# Designing a minibinder against glycerol dehydrogenase

Our target was glycerol dehydrogenase from the Terrabacteria group.

Target sequence: MAKILCSPSKYVQGAGELKKLGEYAQKYGKKALVLITESGYKRIGDVVNTGFEGYEITPVYEYFNRECSKNEINRLVDIMNEKGCDVVIGIGGGKILDTAKAVAYYKEAPVLICPTIASTDAPCSALSVIYTDAGVFEEYLFLPANPDMVLMDRDHCKVTGKTYRFRNG

Starting binder sequence: GPEMTIEELSLRMIRQIAQAEDPEEAIDRHERTFRENEDELDEEDRVHYQQALDHLRRVARDPEGLRRMREVFRQ

Modelled complex:
Amino acid sequence: MAKILCSPSKYVQGAGELKKLGEYAQKYGKKALVLITESGYKRIGDVVNTGFEGYEITPVYEYFNRECSKNEINRLVDIMNEKGCDVVIGIGGGKILDTAKAVAYYKEAPVLICPTIASTDAPCSALSVIYTDAGVFEEYLFLPANPDMVLMDRDHCKVTGKTYRFRNG
Amino acid sequence: GPEMTIEELSLRMIRQIAQAEDPEEAIDRHERTFRENEDELDEEDRVHYQQALDHLRRVARDPEGLRRMREVFRQ
């Protein structure tokens, strides 16, 4: 008899964890929309493909179109519907991860977040920043739950980005 | 204060506004801090943070929006 668990997120961290992505993901669905940039796929696509081998889940890769915009989210929802995807996996930096969370929300599907550019806790948040297609801030999408899983492969995650030190803040 | 990316600064701001008893007063405080530091930001980050502040003020004035924002930071 299953109990409903109200703790929506699970965090896994370790070297080589992307090579086991399918082990984790098959618990959430059978056909995964895997959102990644073209350059990301060239860099780590072989690792991600290895991660799906031998598990009861199939990846459907889609290249991210640069912006977490309403149009991009709608496009990806349509692809999930057309291809029968039932879980979303975002692999990359903040915009990809925010897009994956939003797509999963509108599809009412589970979402797994695999950061390749780390900050402290932004990937784990129940928040997506929505931009216009031109890359201009539009709004915050406040999500009802944290991601179902965050998977951090230390072999493929790096810290980057401009930092600031606010005075009096 | 700590060194933070614009994304980290924004998340801290949203959390503090969501947790404040008076969200608009919290927004005013964050706007003042932003004004004191805006010359240090690249133009893209400065515009982003200003737009985020403007949006959060609209959210705070919408009871449903405020409730949704607060729910994110109560879990």

Every structure and binding outcome here is a computational prediction, and none was measured in an experiment.

## I14->Q and E36->A

We began with I14->Q and E36->A in the binder, and computed binding went down sharply. In helix 1, I14 had rested against the target's Y140 and F142. Glutamine kept Y140, even hydrogen bonding to it, but lost F142. In helix 2, alanine preserved the backbone hydrogen bond to target R167 but gave up the bond to N168. A polar amide may suit that aromatic patch poorly, though either mutation could have been responsible.

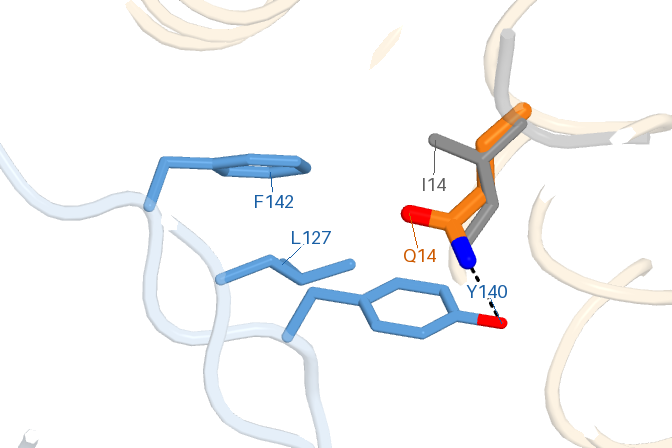
I14->Q beside target L127, Y140 and F142, with the old side chain gray, the new one orange and target residues blue. Only one of the repeated predictions is pictured each time, with dashes for its possible hydrogen bonds; only those that persist from model to model count as bonds in the text.

## R12->K and L56->V

The variant carrying R12->K and L56->V ranked worse than the starting design, our incumbent. The binder's R12 had hydrogen bonded to the backbone of target G169, which the shorter lysine only grazed. In helix 3, valine still met target Y140, as leucine had. The missing hydrogen bond was the more visible suspect.

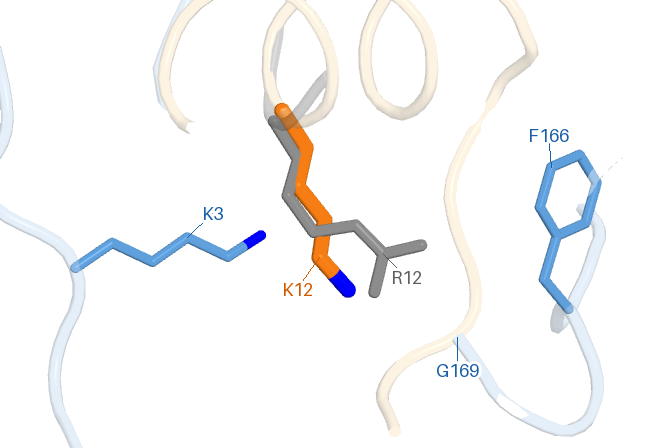
R12->K with target K3, F166 and G169.

## T33->E and A52->V

Next came T33->E and A52->V, together expected to reduce affinity. Glutamate in helix 2 leaned on target F166, which threonine had hardly reached, and valine in helix 3 kept alanine's contacts with target F137 and Y140. Elsewhere, however, binder R12 lost its bond to G169 and binder I14 lost F142. Added bulk may have shifted how the binder sat.

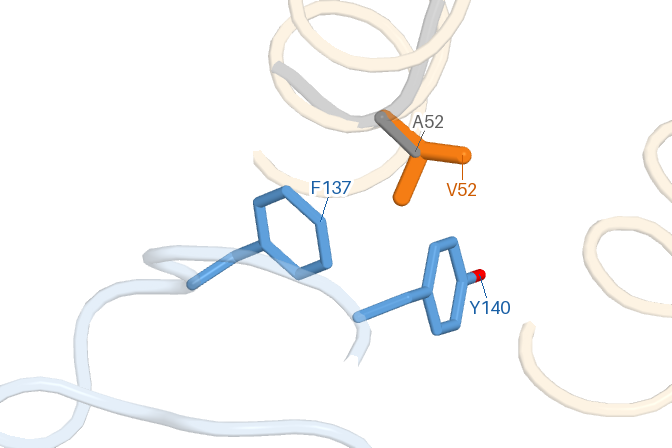
A52->V against target F137 and Y140.

## E36->D and H55->Q

With E36->D and H55->Q, the design ranked far worse. Aspartate retained glutamate's bonds to target R167 and N168. Glutamine in helix 3 still lay against target F137, E139 and Y140, but lacked histidine's hydrogen bond to the Y140 backbone. That suggested the imidazole ring mattered, although this pair could not establish it.

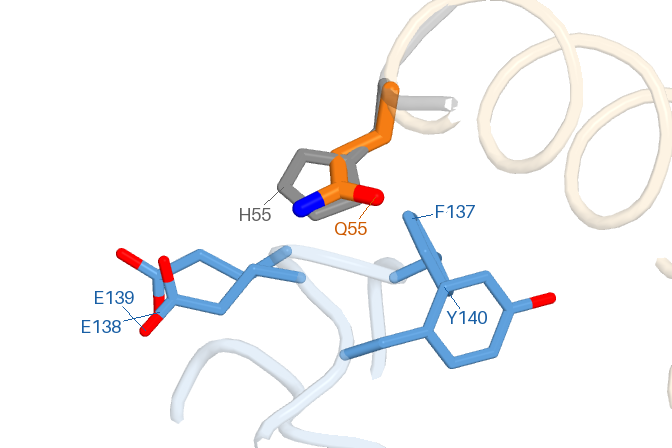
H55->Q alongside target F137, E138, E139 and Y140.

## Q51->A and A52->M

Computed binding went down for the neighboring mutations Q51->A and A52->M. Binder position 51 still touched target F137, position 52 still touched F137 and Y140, and binder H48 now reached F137 too. These contacts did not explain the decline.

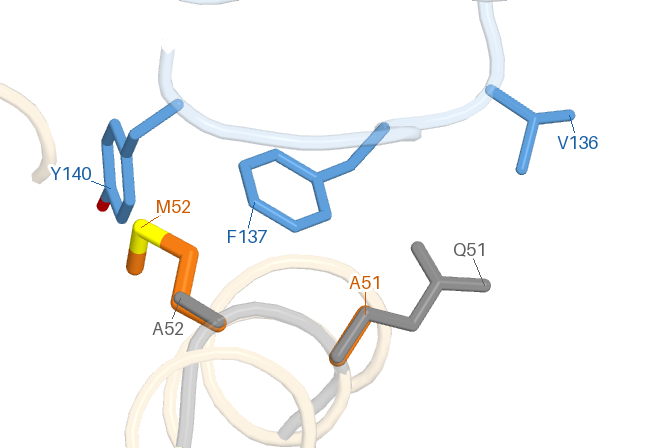
A52->M and Q51->A near target V136, F137 and Y140.

## E8->D and A52->V

Pairing E8->D with A52->V was also expected to reduce affinity. In helix 1, aspartate settled against target T120, where glutamate had made only glancing contact. Valine held F137 and Y140, but binder I14 again lost target F142. Since both variants with V52 shared that loss, the branched side chain may have nudged I14 away.

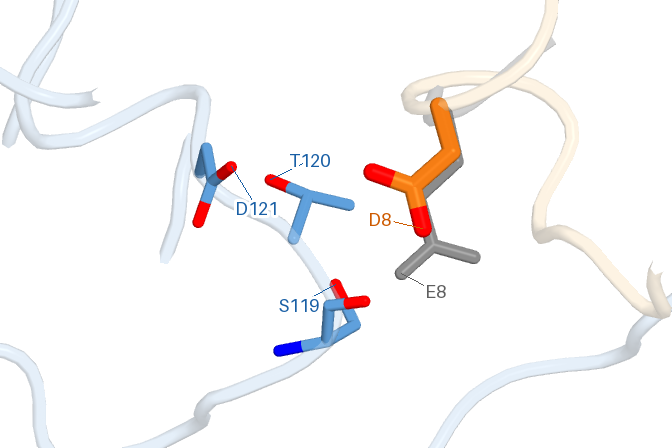
E8->D near target S119, T120 and D121.

## I14->L and E71->H

The combination of I14->L and E71->H was expected to enhance affinity. Leucine kept isoleucine's hydrophobic contacts with target Y140 and F142. In helix 4, glutamate had found no lasting partner, whereas histidine lay against target P144 and hydrogen bonded to its backbone. A ring that can also donate a hydrogen bond plausibly suited this site, though leucine's shape may have helped too. Both mutations were carried forward in the new incumbent.

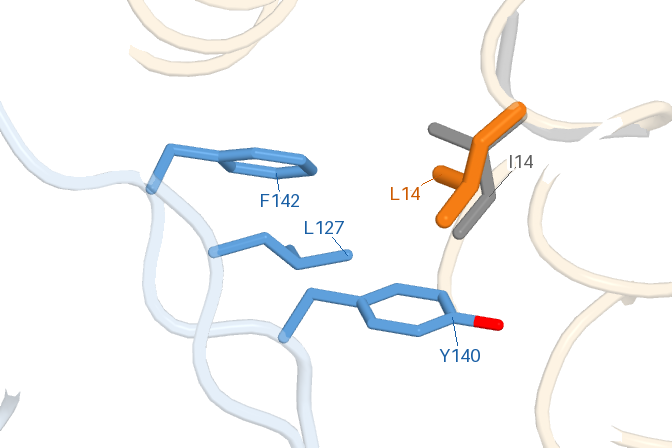
I14->L with target L127, Y140 and F142.

## A52->I and H55->R

Against that incumbent, A52->I with H55->R ranked far worse. Isoleucine made no stable contact where alanine had met target F137 and Y140. Arginine kept F137 but lost histidine's contacts with E139 and Y140, including the backbone hydrogen bond. Binder H71 also came off target P144. The larger side chains may have pushed helix 3 out of place.

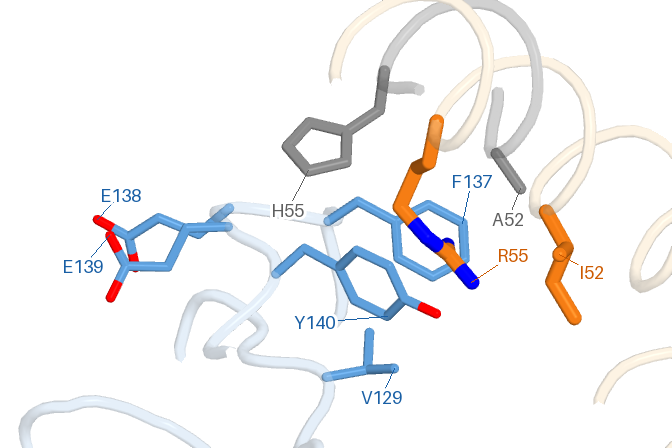
H55->R and A52->I with target V129, F137, E138, E139 and Y140.

## S10->F and A52->V

S10->F together with A52->V left computed binding essentially unchanged. Phenylalanine in helix 1 only brushed target Y140, as serine had, and valine kept F137 and Y140. Binder D45 gained a salt bridge to target K162, while binder D42 lost its backbone bond to Y164. This time position 14, now leucine, held on to F142, so valine's effect seemed to depend on its surroundings. We kept the incumbent.

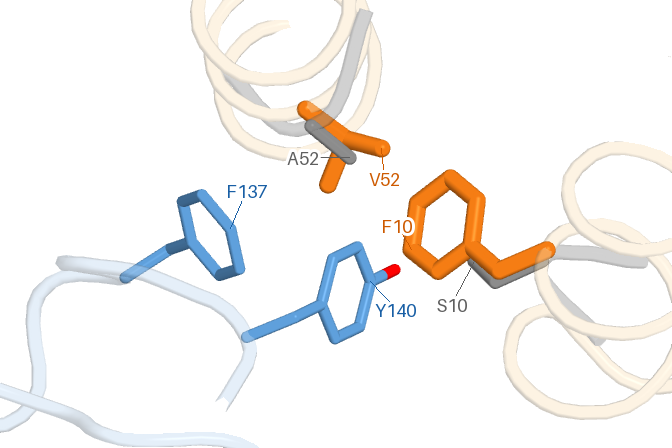
A52->V and S10->F beside target F137 and Y140.

## M4->W and A52->R

For M4->W and A52->R, computed binding went down steeply. In the binder's opening loop, tryptophan preserved methionine's hydrogen bond to target Y164, which used only backbone atoms. Arginine kept F137 and Y140 and added a hydrogen bond to target Y131, but binder H48 lost Y131 and binder D42 lost its bond to Y164. A long, charged side chain may have crowded this aromatic surface, though tryptophan could have shared the blame.

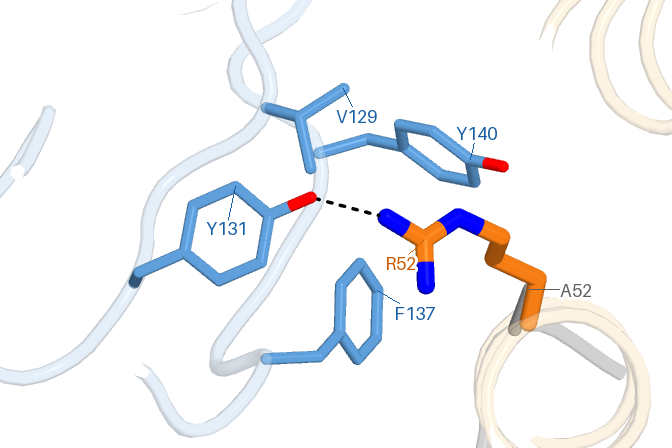
A52->R among target V129, Y131, F137 and Y140.

## E8->K and L41->I

The variant with E8->K and L41->I was expected to reduce affinity substantially. In the incumbent, binder E8 rested on target T120; lysine left it and merely skimmed D121. In the loop after helix 2, isoleucine retained leucine's contacts with target Y164 and F166. However, binder E36 lost its bond to N168, and binder H55 its bond to Y140. Either the charge reversal or the altered branching might have unsettled the fit.

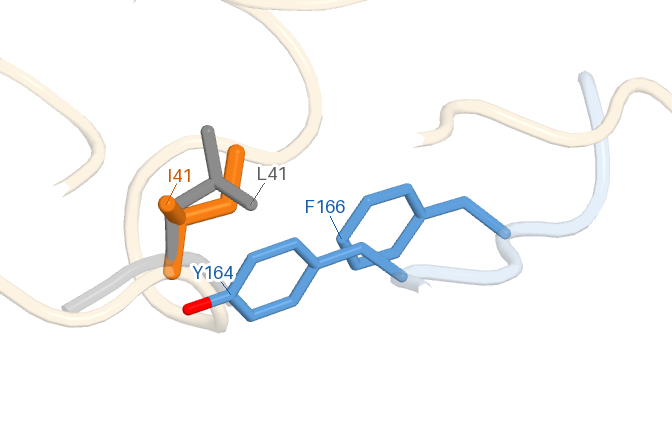
L41->I against target Y164 and F166.

## E36->H and E40->P

E36->H plus E40->P ranked about level with the incumbent, which stayed. In helix 2, histidine dropped the hydrogen bond to target N168, and proline traded a salt bridge with target R167 for contact with F166. Binder N37 also let go of R167, while binder D45 gained a salt bridge to K162. These polar links therefore looked dispensable, or at least replaceable.

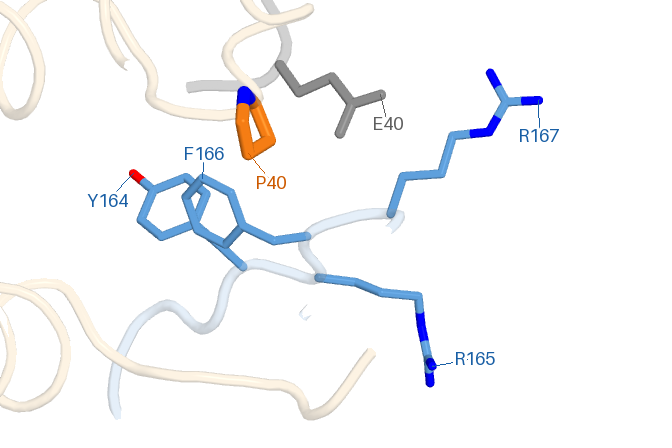
E40->P near target Y164, R165, F166 and R167.

## R12->D and F73->T

When R12->D was combined with F73->T, computed binding went down markedly. Aspartate, short and unable to donate arginine's hydrogen bond, lost target G169. In helix 4, phenylalanine had no persistent target contact, and threonine scarcely reached target I4. Binder H71 lost P144 as well, so removing the large ring may have disturbed the binder's own packing.

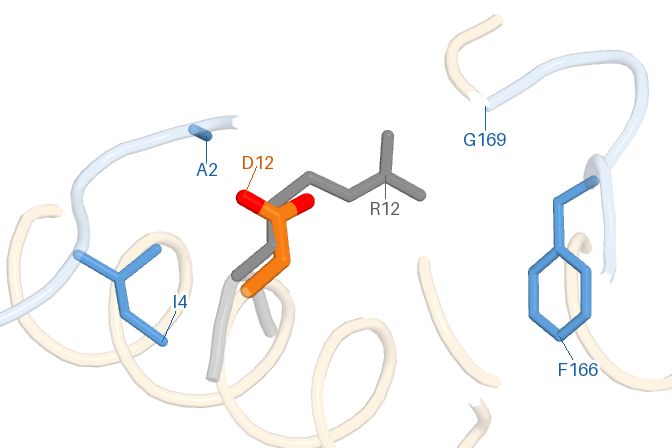
R12->D with target A2, I4, F166 and G169.

## L11->V and V59->T

L11->V and V59->T produced a variant that ranked far worse. In helix 1, leucine had touched target A122, whereas valine met L127 instead. In helix 3, threonine kept valine's contact with target F142 but brought a hydroxyl to a hydrophobic site. Binder H71 again lost P144. Both mutations removed nonpolar surface, which may have loosened the fit.

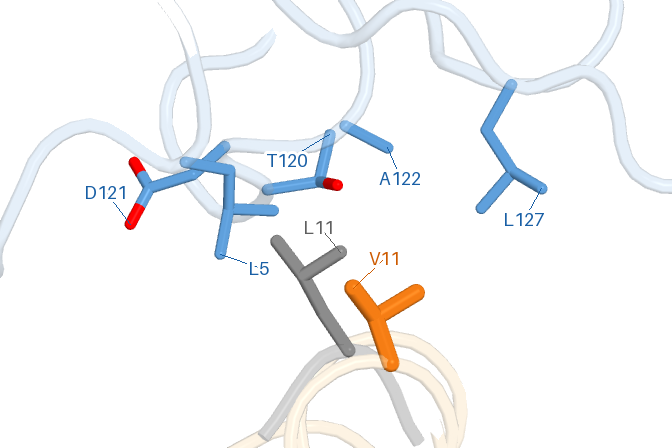
L11->V amid target L5, T120, D121, A122 and L127.

## E3->L and I6->F

With E3->L and I6->F, computed binding went up. In the opening loop, leucine gave up glutamate's hydrogen bond to target T163 and nestled against both T163 and R165. In helix 1, phenylalanine lay against target Y164, which isoleucine had only skirted. Binder E7 gained a hydrogen bond to S119, while binder Y49 lost F166. Better nonpolar coverage of this loop was a plausible explanation, and both mutations were kept.

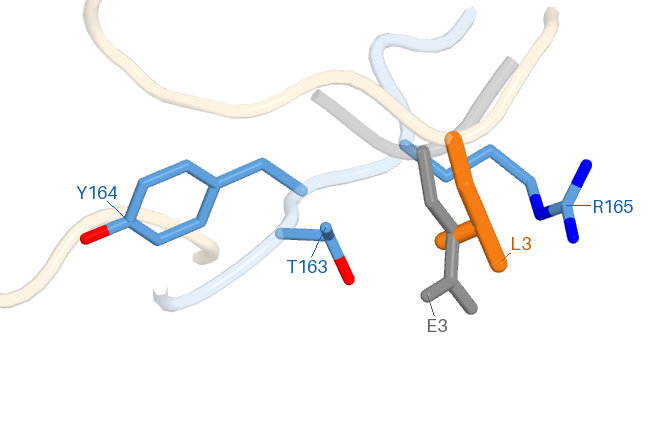
E3->L beside target T163, Y164 and R165.

## What this target wants

That last variant was the best overall. Carrying E3->L, I6->F, I14->L and E71->H, it ranked far better than the start, with a confidently predicted interface.

Final binder sequence: GPLMTFEELSLRMLRQIAQAEDPEEAIDRHERTFRENEDELDEEDRVHYQQALDHLRRVARDPEGLRRMRHVFRQ

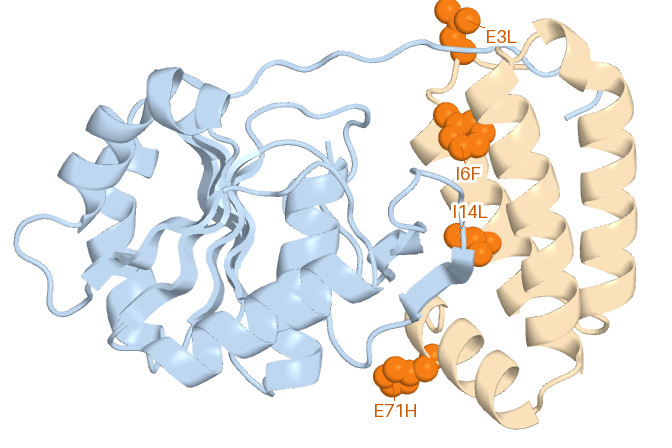
The final complex, with the target pale blue, the binder pale orange and side chains that differ from the start as orange spheres.

The predictions favored covering the target's aromatic patches with nonpolar side chains. Binder L14, L56, V59, M69 and V72 covered the Y140 and F142 patch, while F6, L9 and L41 covered the Y164 and F166 patch, with L3 alongside. They also favored polar side chains that reached target backbone: R12 to G169, H55 to Y140 and H71 to P144.

Because mutations came in pairs, these preferences remained inferences. The predictions argued for keeping position 52 small, since alanine was never bettered and valine was tolerated at best. They argued against polar residues at 14 or 59, shortening L11, and replacing R12 or H55.